# Lecture Notes: Binder Side Chains on a UPF0246 Protein

Target, UPF0246 protein HMPREF9225_1069: MKIIFSPSKEMSFQSPYKEATNYSDKTKTIISELKNLNKDEIKNIYKISDKVADEVLNYIDNFYIEESYRAIEMYTGLAFRKFDIDSLNSDEKSYLDEHLVILSAFYGPINPEKLVRPYRLDMNIGIKVDGLSLKNFWKDEFNSAFEDGETILNLASDEFSNLIDRKKFKIYDFDFFEKKDGKLKSHSTISKKSRGLMLNYICRNKIENLEDLKNFNLEGFKFAEELSTESKFTFIKTI

Starting binder, the first reference: MEDLIEFLFNLEDDITDEDIEEFLDIFVAYNFDDEDYDDLKKFSKEQLIKLMKLLRDFVKENPDPTIDEFYEAYEKFLMEQ

Predicted complex (target, then binder):
């Protein structure tokens, strides 16, 4: 059983290792394509302002410096903050390392303990790598990261999970809603926070039986059987 | 986030199309992903202006907010829509 998780654009640089990142051949190919772009090309391809393009170029210029970070500590977006890795003991962190796969447009499928460098790239950026879109460039690698017929708990966004072949694997989706004034609300912040909370719950309980996911109750969430299917767990928090 | 907070702090009442475009670019670029941007794309121009003014007023009252405090202000707007 594996758990897939999205990366985040929000990153922390507080815990560096004095060690260069060991880039895969696929990542080196992406780096080569990015280093061939000038600022106007970055702006056009990323669809961003001058100011943001300067930030992207700064990441590109620094891919080979001797400074790296544990992936699970570098990503600090809302889902990672709600996951709260520091709340886990050593056995729960071993469970995390065995089961979590972070999906990156730059690194491919990575373990939470992999040493990485900061970057700015997502699957929807329109660069061509070996003549392919990023999604097509990564498709075979992402689907080779799991054993045929393996159970996958999908805590990733559609941007990344859409690359995973649902015919090859037993994929379980998660929906999270907040109910206010009798109305169900679902926004990106609800989804991201709840993915982090669910990952925490899974790791703290070292889940092996999928029925135990129905007991998820962090922050007042409750399983909603009538909004669930055989392959989708739905949870509602009444506020 | 610092760039978004600075942008919002200096935002005037006459919000132009250029202000909206810059807000969306900064919002996506620094701390928010495509899911956040997809939420924002569903809003009318009038709703975006309301959001920008709400966030501006928040940062003027809280000039050094934590990331979580900022997200809470944003979430309150999302839940009201």
């Amino acid at each position: 059983m594996k758990i897939i998780f999205s990366p985040s654009k929000e990153m922390s640089f507080q815990s560096p290792y004095k060690e260069a990142t060991n880039y895969s051949d696929k990542t080196k190919t992406i780096i080569s394509e990015l280093k061939n772009l000038n600022k106007d090309e970055i702006k056009n391809i990323y669809k961003i302002s001058d100011k943001v393009a300067d930030e992207v170029l700064n990441y590109i210029d620094n891919f080979y410096i001797e400074e790296s970070y544990r992936a699970i500590e570098m990503y600090t977006g809302l889902a990672f903050r709600k996951f709260d890795i520091d709340s886990l003991n050593s056995d729960e962190k071993s469970y995390l390392d065995e089961h979590l796969v972070i999906l990156s447009a730059f690194y491919g499928p990575i373990n939470p303990e992999k040493l990485v460098r900061p970057y700015r790239l997502d699957m929807n950026i329109g660069i061509k790598v070996d003549g392919l879109s990023l999604k097509n460039f990564w498709k075979d690698e992402f689907n080779s990261a799991f054993e045929d017929g393996e159970t996958i708990l999908n805590l990733a966004s559609d941007e990344f999970s859409n690359l995973i072949d649902r015919k090859k694997f037993k994929i379980y989706d998660f929906d999270f809603f907040e109910k206010k004034d009798g109305k169900l609300k679902s926004h990106s912040t609800i989804s991201k926070k709840s993915r982090g909370l669910m990952l925490n719950y899974i790791c703290r309980n070292k889940i092996e039986n999928l029925e135990d996911l129905k007991n998820f109750n962090l922050e007042g969430f409750k399983f909603a059987e009538e909004l669930s299917t055989e392959s989708k767990f739905t949870f509602i928090k009444t506020i | 986030m610092e760039d978004l907070i600075e942008f919002l702090f200096n935002l005037e009442d006459d919000i132009t199309d250029e202000d909206i475009e810059e807000f969306l670019d900064i919002f996506v670029a620094y701390n928010f992903d495509d899911e956040d941007y997809d939420d924002l794309k569903k809003f009318s121009k009038e709703q975006l202006i309301k959001l920008m003014k709400l966030l501006r007023d928040f940062v003027k009252e809280n000039p050094d907010p934590t990331i979580d405090e900022f997200y809470e202000a944003y979430e309150k707007f999302l839940m009201e829509q």

Every structure and every verdict on binding below is a computed prediction, not a laboratory measurement.

## The charged rim: helices 1, 2, 3 and 5

The first mutant carries two changes, D25K and E35N. D25, on binder helix 2, only grazes the target's K47 and S49. E35, on helix 3, packs against the target's S157 and forms a salt bridge with its R195. With D25K and E35N together, binding is predicted to weaken, so the starting design remains the reference. The model gives no reliable placement for either new side chain. Asparagine has no charge to offer R195, which may explain part of the loss, but the pair cannot be separated here.

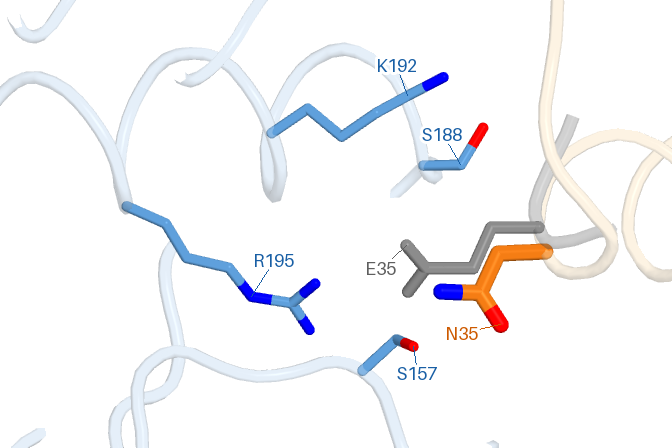
Close-up of E35N with the target's S157, S188, K192 and R195; the old side chain is gray, the new one orange and the target's residues blue. The close-ups each come from a single predicted structure, whose polar contacts are dashed; the discussion ignores those that don't recur across predictions.

The next mutant combines D3E on helix 1 with E75H on helix 5. D3 packs on the target's K51 and pairs with its charge. E75 packs on T189 and forms a salt bridge with K193. Under the D3E and E75H variant, interaction with the target is predicted to be favoured, and this mutant becomes the reference. E3 still packs on K51, though without a listed salt bridge. H75 hydrogen-bonds to the target's E178 and T189 and packs on T189 and I190. Histidine avoids placing a second carboxylate near E178, a plausible benefit, but D3E may contribute too.

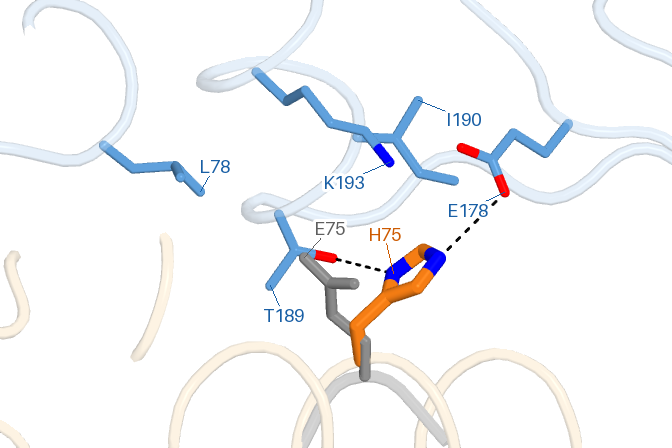
Close-up of E75H with the target's L78, E178, T189, I190 and K193.

D25K now returns, this time with E69Q on helix 5. In the current reference, neither D25 nor E69 has a steady contact with the target. The effect of D25K with E69Q on binding is predicted to be positive, and the mutant becomes the reference. K25 lightly touches the target's K47, Q69 still touches nothing steadily, and E3 gains a hydrogen bond to S49. These contacts do not really explain the gain, since lysine beside lysine is no obvious attraction. The result does show that D25K can sit in a favoured design.

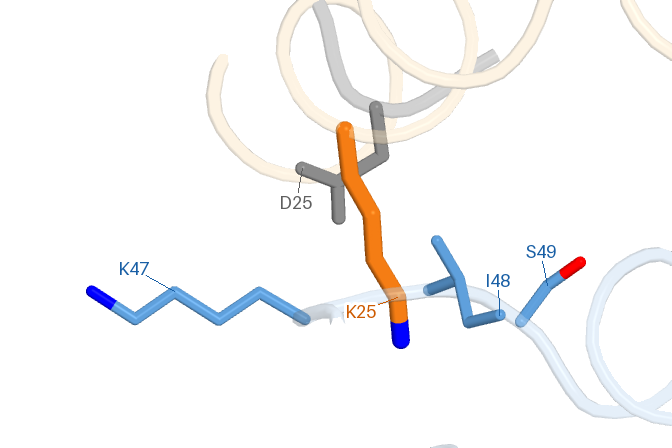
Close-up of D25K with the target's K47, I48 and S49.

E35N also returns, paired with M79K near the end of helix 5. E35 still packs on S157 and pairs with R195, while M79 packs on the target's K180 and K185. Introducing E35N and M79K is predicted to lower binding to the target by a large margin, and the reference stays. Again, neither new side chain is placed reliably. One change removes a negative charge near R195 and the other brings a positive charge towards two lysines. Both are plausible liabilities, and their shares are unknown.

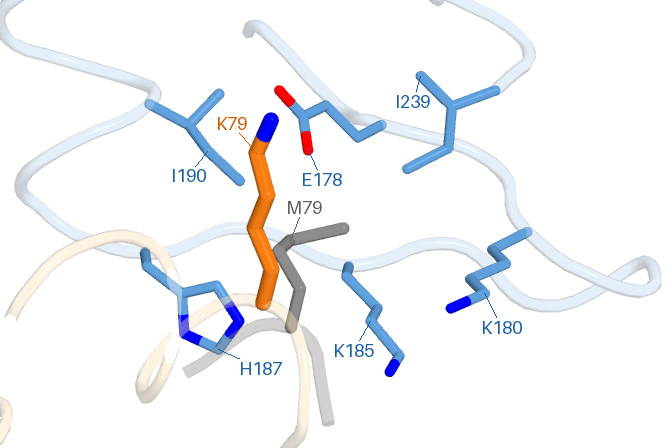
Close-up of M79K with the target's E178, K180, K185, H187, I190 and I239.

## Helix 1, position 71 and the loop after helix 2

E2R is a single change at the start of helix 1, where E2 has no steady contact with the target. If you make E2R in this binder, binding to the target is predicted to stay put, and the reference is kept. R2 makes no steady contact either. Elsewhere, the binder's E72 loses its salt bridge to the target's K193. The likely reading is that position 2 lies outside the working interface, so even reversing its charge matters little.

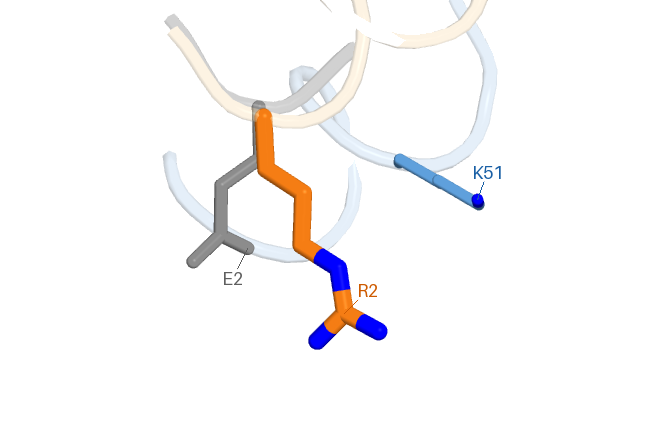
Close-up of E2R with the target's K51.

Y71W is another single change, in the middle of helix 5. In the reference, Y71 packs on the target's L78. There is reason to expect, from the model, that Y71W makes binding to the target stronger, and this mutant becomes the reference. W71 hydrogen-bonds to the target's E10 and packs on T189, although H75 loses its hydrogen bond to E178. Tryptophan is the larger aromatic, and its extra surface probably helps it reach more of this patch.

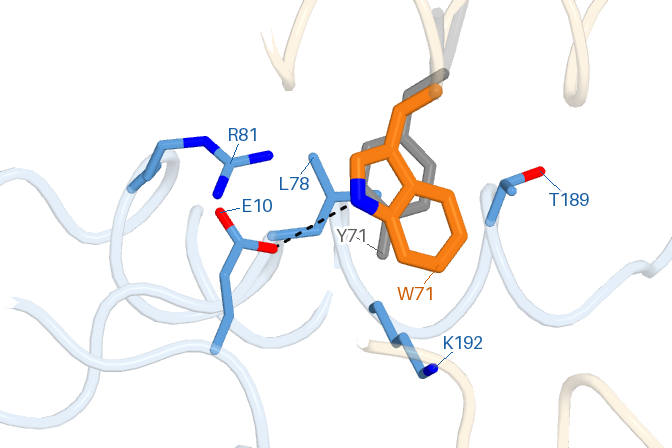
Close-up of Y71W with the target's E10, L78, R81, T189 and K192.

The next mutant joins F32L, in the loop after helix 2, to E72D on helix 5. F32 contributes a hydrogen bond from its backbone to the target's K9, and E72 forms a salt bridge with K193. With F32L and E72D, binding is predicted to weaken, and the reference stays. Both of those contacts survive, but W71 no longer packs on T189. That lost packing may matter, yet the contacts do not say which change is responsible.

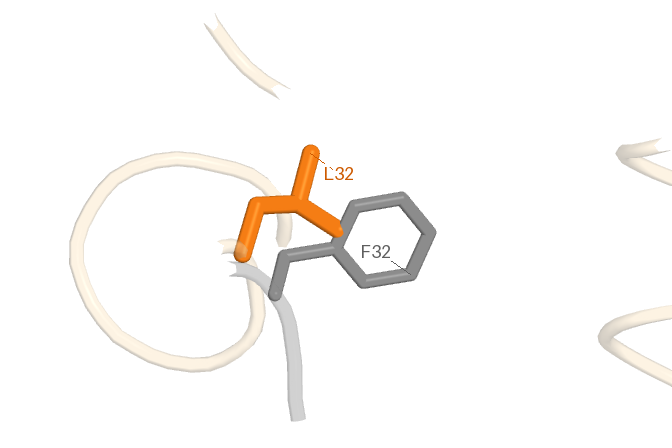
Close-up of F32L; no target residue is close enough to be drawn.

N31I, at the end of helix 2, comes next with E46K on helix 4. N31 packs on the target's E10, while E46 has no steady contact. Under the N31I and E46K variant, interaction with the target is predicted to be essentially unaffected, so the reference stays. I31 loses the steady contact with E10 and K46 gains none. Meanwhile W71 packs on the target's L78, and the binder's own L78 packs on T189. These new contacts may offset the one that is lost.

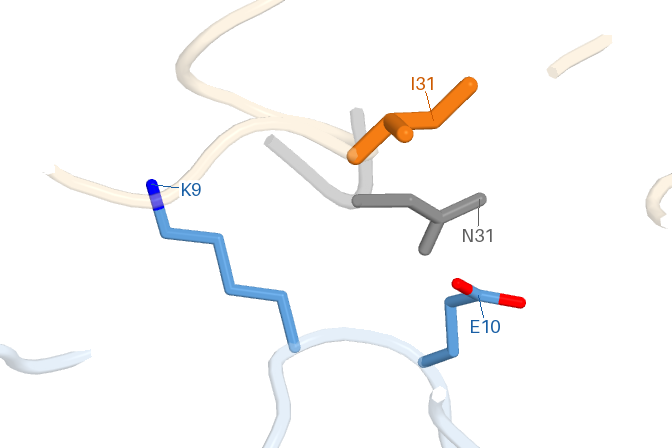
Close-up of N31I with the target's K9 and E10.

F32A tests the loop position alone. F32 still offers only its backbone hydrogen bond to K9. The effect of F32A on binding is predicted to be neutral, and the reference is unchanged. A32 keeps that bond. Around it, D33 packs on the target's K192, I67 on R81 and W71 on E10, while E3 loses its hydrogen bond to S49 and N31 its packing on E10. The contact at position 32 comes from the backbone, which probably explains why trimming the side chain costs so little.

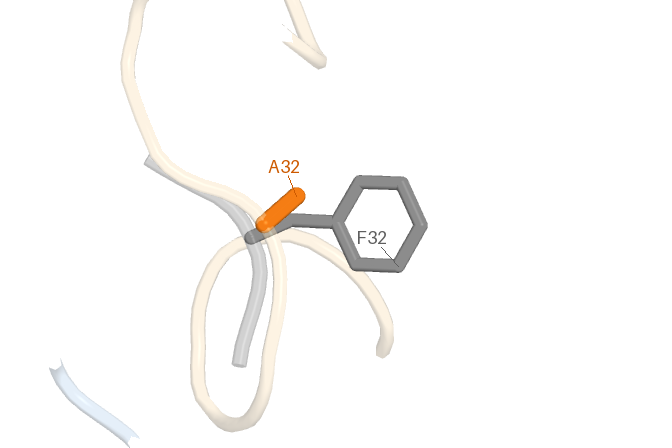
Close-up of F32A; no target residue is close enough to be drawn.

## Where helix 5 and helix 2 meet the target

Y74H is a single change on helix 5, where Y74 packs on the target's T189. Introducing Y74H is predicted to lower binding to the target, and the reference stays. H74 only brushes T189. Nearby, W71 gains packing on the target's L78, the binder's L78 on T189, and M79 on I190, but these do not make up the difference. Histidine is smaller and more polar than tyrosine, so it probably covers T189 less well.

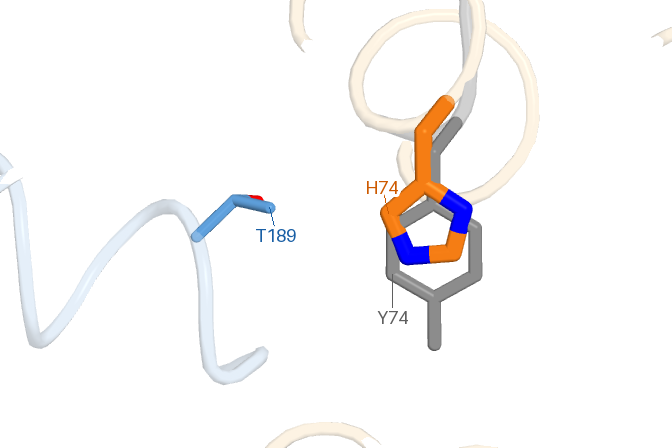
Close-up of Y74H with the target's T189.

K25M and A29I alter helix 2 together. K25 lightly touches the target's K47, and A29 packs on V52. If you make K25M and A29I in this binder, binding to the target is predicted to go down, leaving the reference in place. Yet M25 packs on I48 and S49, and I29 packs on I48. Y30 also gains packing on E55 and H75 a hydrogen bond to E178, while N31 loses E10. More contacts do not mean a better prediction here; the bulk of isoleucine may be a poor fit, but K25M is equally open to blame.

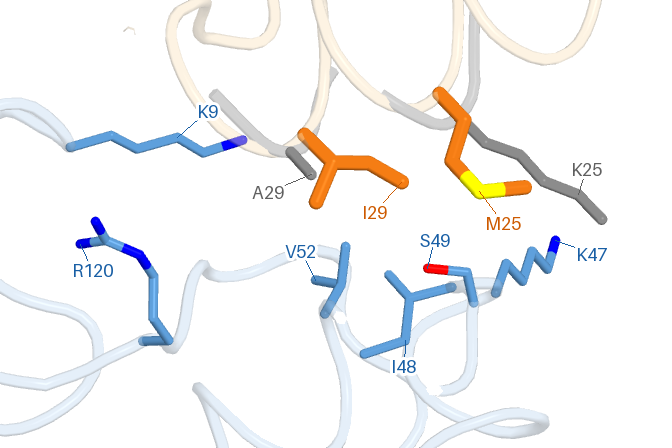
Close-up of K25M and A29I with the target's K9, K47, I48, S49, V52 and R120.

Y30F removes one hydroxyl from helix 2. Y30 has no steady contact with the target in this reference. There is reason to expect, on the computed evidence, that Y30F makes binding to the target neither stronger nor weaker, and the reference holds. F30 has no steady contact either, though W71 gains packing on the target's L78. The hydroxyl was not seen to engage the target, so its loss is understandably cheap.

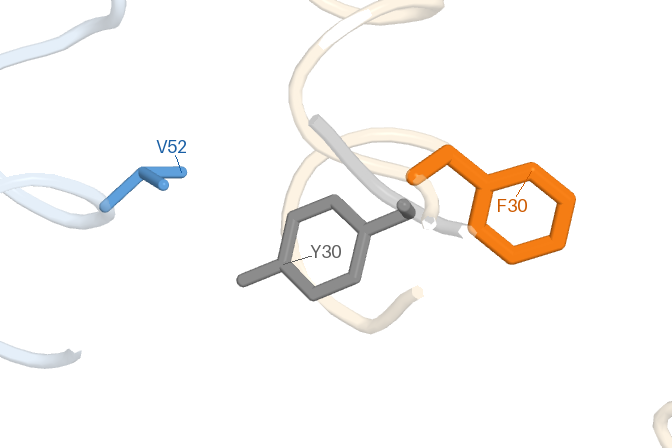
Close-up of Y30F with the target's V52.

E22L on helix 2 is paired with M79F on helix 5. E22 grazes the target's S49, and M79 packs on K180 and K185. With E22L and M79F, binding is predicted to weaken, and the reference stays. L22 loses its slight contact, whereas F79 keeps both lysines and adds I239. Y30 gains several contacts, with E55 and R120, but A29 loses V52, N31 loses E10 and W71 loses T189. The contacts do not settle which change costs more.

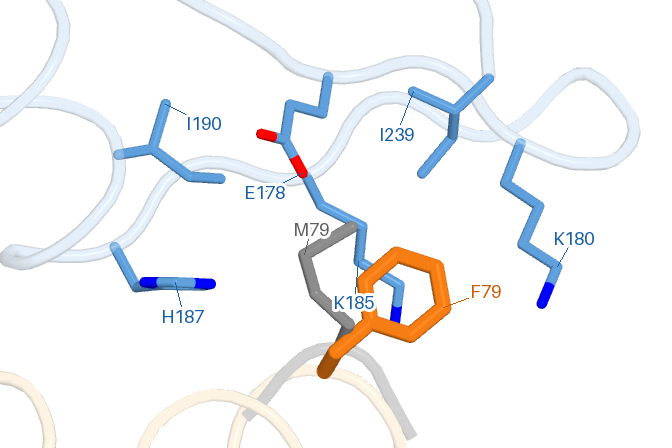
Close-up of M79F with the target's E178, K180, K185, H187, I190 and I239.

## The aromatic center and the helix 2 contact

W71D and H75E both alter helix 5. W71 hydrogen-bonds to the target's E10 and packs on T189; H75 hydrogen-bonds to T189 and packs on T189 and I190. Under the W71D and H75E variant, interaction with the target is predicted to be strongly disfavoured, so the reference stays. D71 does form a salt bridge with R81, and E75 forms one with K193 while packing on T189. But E75 also sits near the like-charged E178, and D68, E72 and Y74 each lose a contact. Losing the aromatic surface at 71 is a likely cost, though H75E shares the result.

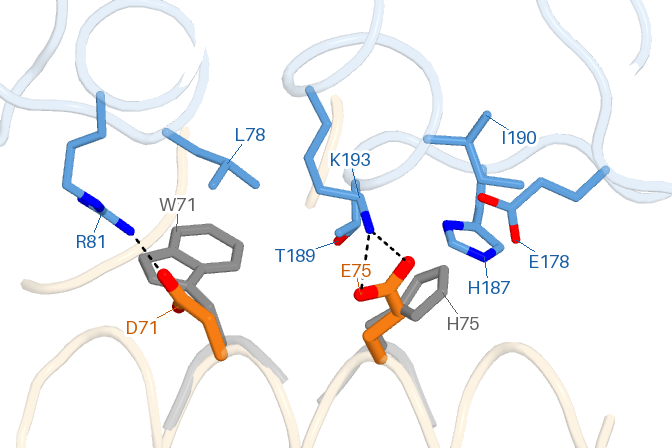
Close-up of W71D and H75E with the target's L78, R81, E178, H187, T189, I190 and K193.

A29G and N31I are neighbors on helix 2. A29 packs on the target's V52, and N31 packs on E10. The effect of A29G with N31I on binding is predicted to be positive, and this mutant becomes the reference. G29 lightly touches K9, I48, V52 and R120, I31 keeps the packing on E10, and W71 also packs on the target's L78. Glycine's small size may ease a close approach, but neither change is tested alone.

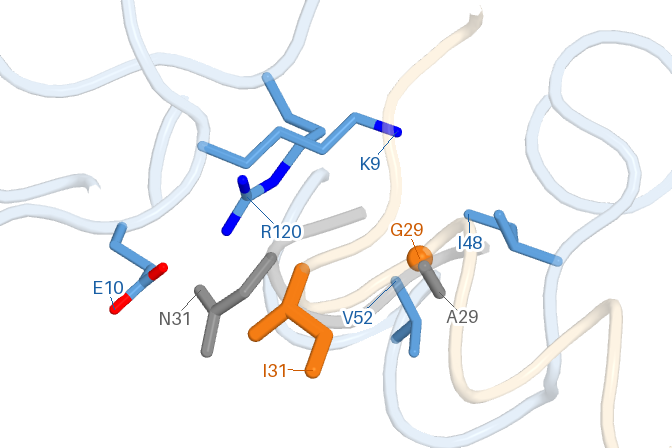
Close-up of A29G and N31I with the target's K9, E10, I48, V52 and R120.

W71Y restores tyrosine on helix 5. W71 hydrogen-bonds to E10 and packs on the target's L78 and T189. Introducing W71Y is predicted to lower binding to the target, and the reference stays. Y71 keeps only the packing on L78. Y30 gains contacts with E55 and D39 packs on H187, but M79 loses a backbone hydrogen bond to K185. The smaller ring probably covers less of the patch, which agrees with the earlier gain from Y71W.

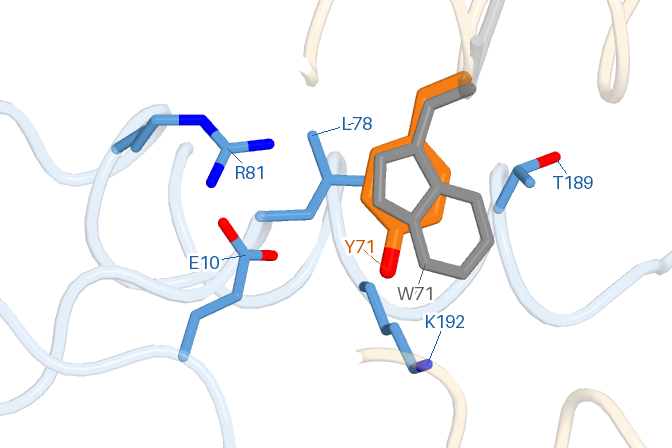
Close-up of W71Y with the target's E10, L78, R81, T189 and K192.

## The final complex

The best design overall is the mutant that added A29G and N31I. It carries D3E, D25K, A29G, N31I, E69Q, Y71W and E75H, and is predicted to bind far better than the starting design.

Final binder: MEELIEFLFNLEDDITDEDIEEFLKIFVGYIFDDEDYDDLKKFSKEQLIKLMKLLRDFVKENPDPTIDQFWEAYHKFLMEQ

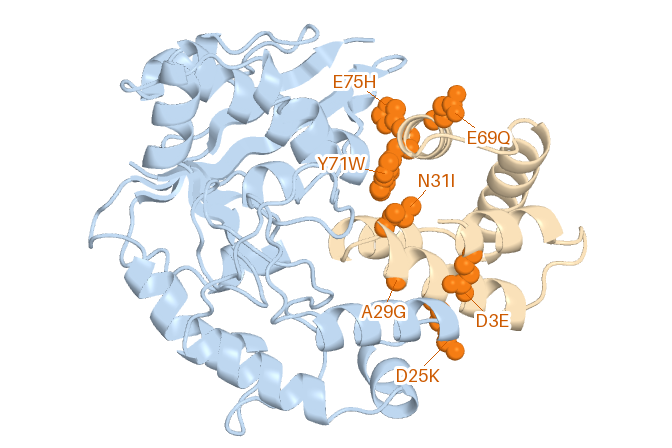
The whole final complex, with the target pale blue, the binder pale orange, and the side chains that differ from the start as orange spheres.

## What this target wants from a binder

The predictions favor a large aromatic at binder position 71, facing the target's E10, L78 and T189. Tryptophan outranks tyrosine in both directions of that single swap, and aspartate fares badly in company. Position 74 favors tyrosine over histidine against T189. Histidine is the favored choice at 75, near E178, though it was never tested alone.

On helix 3, keep the acid at 35 for the target's R195; asparagine appears in two disfavored pairs. D33 and D36 pair with K192, and D39 hydrogen-bonds to S188, but none of these was varied. At 79, methionine suits the K180 and K185 patch better than lysine or phenylalanine did, again only in paired tests.

On helix 2, glycine at 29 with isoleucine at 31 is the favored pairing, while isoleucine at 29 appears only in a disfavored one. Position 32 needs its backbone more than its phenylalanine, since alanine is neutral. Position 30 accepts tyrosine or phenylalanine, and position 2 looks free.

What to avoid, on these predictions, is shrinking the aromatics on helix 5, removing the acid that faces R195, or placing positive charge beside the target's lysines at 180 and 185. Nor should contacts simply be counted: several disfavored mutants gained some.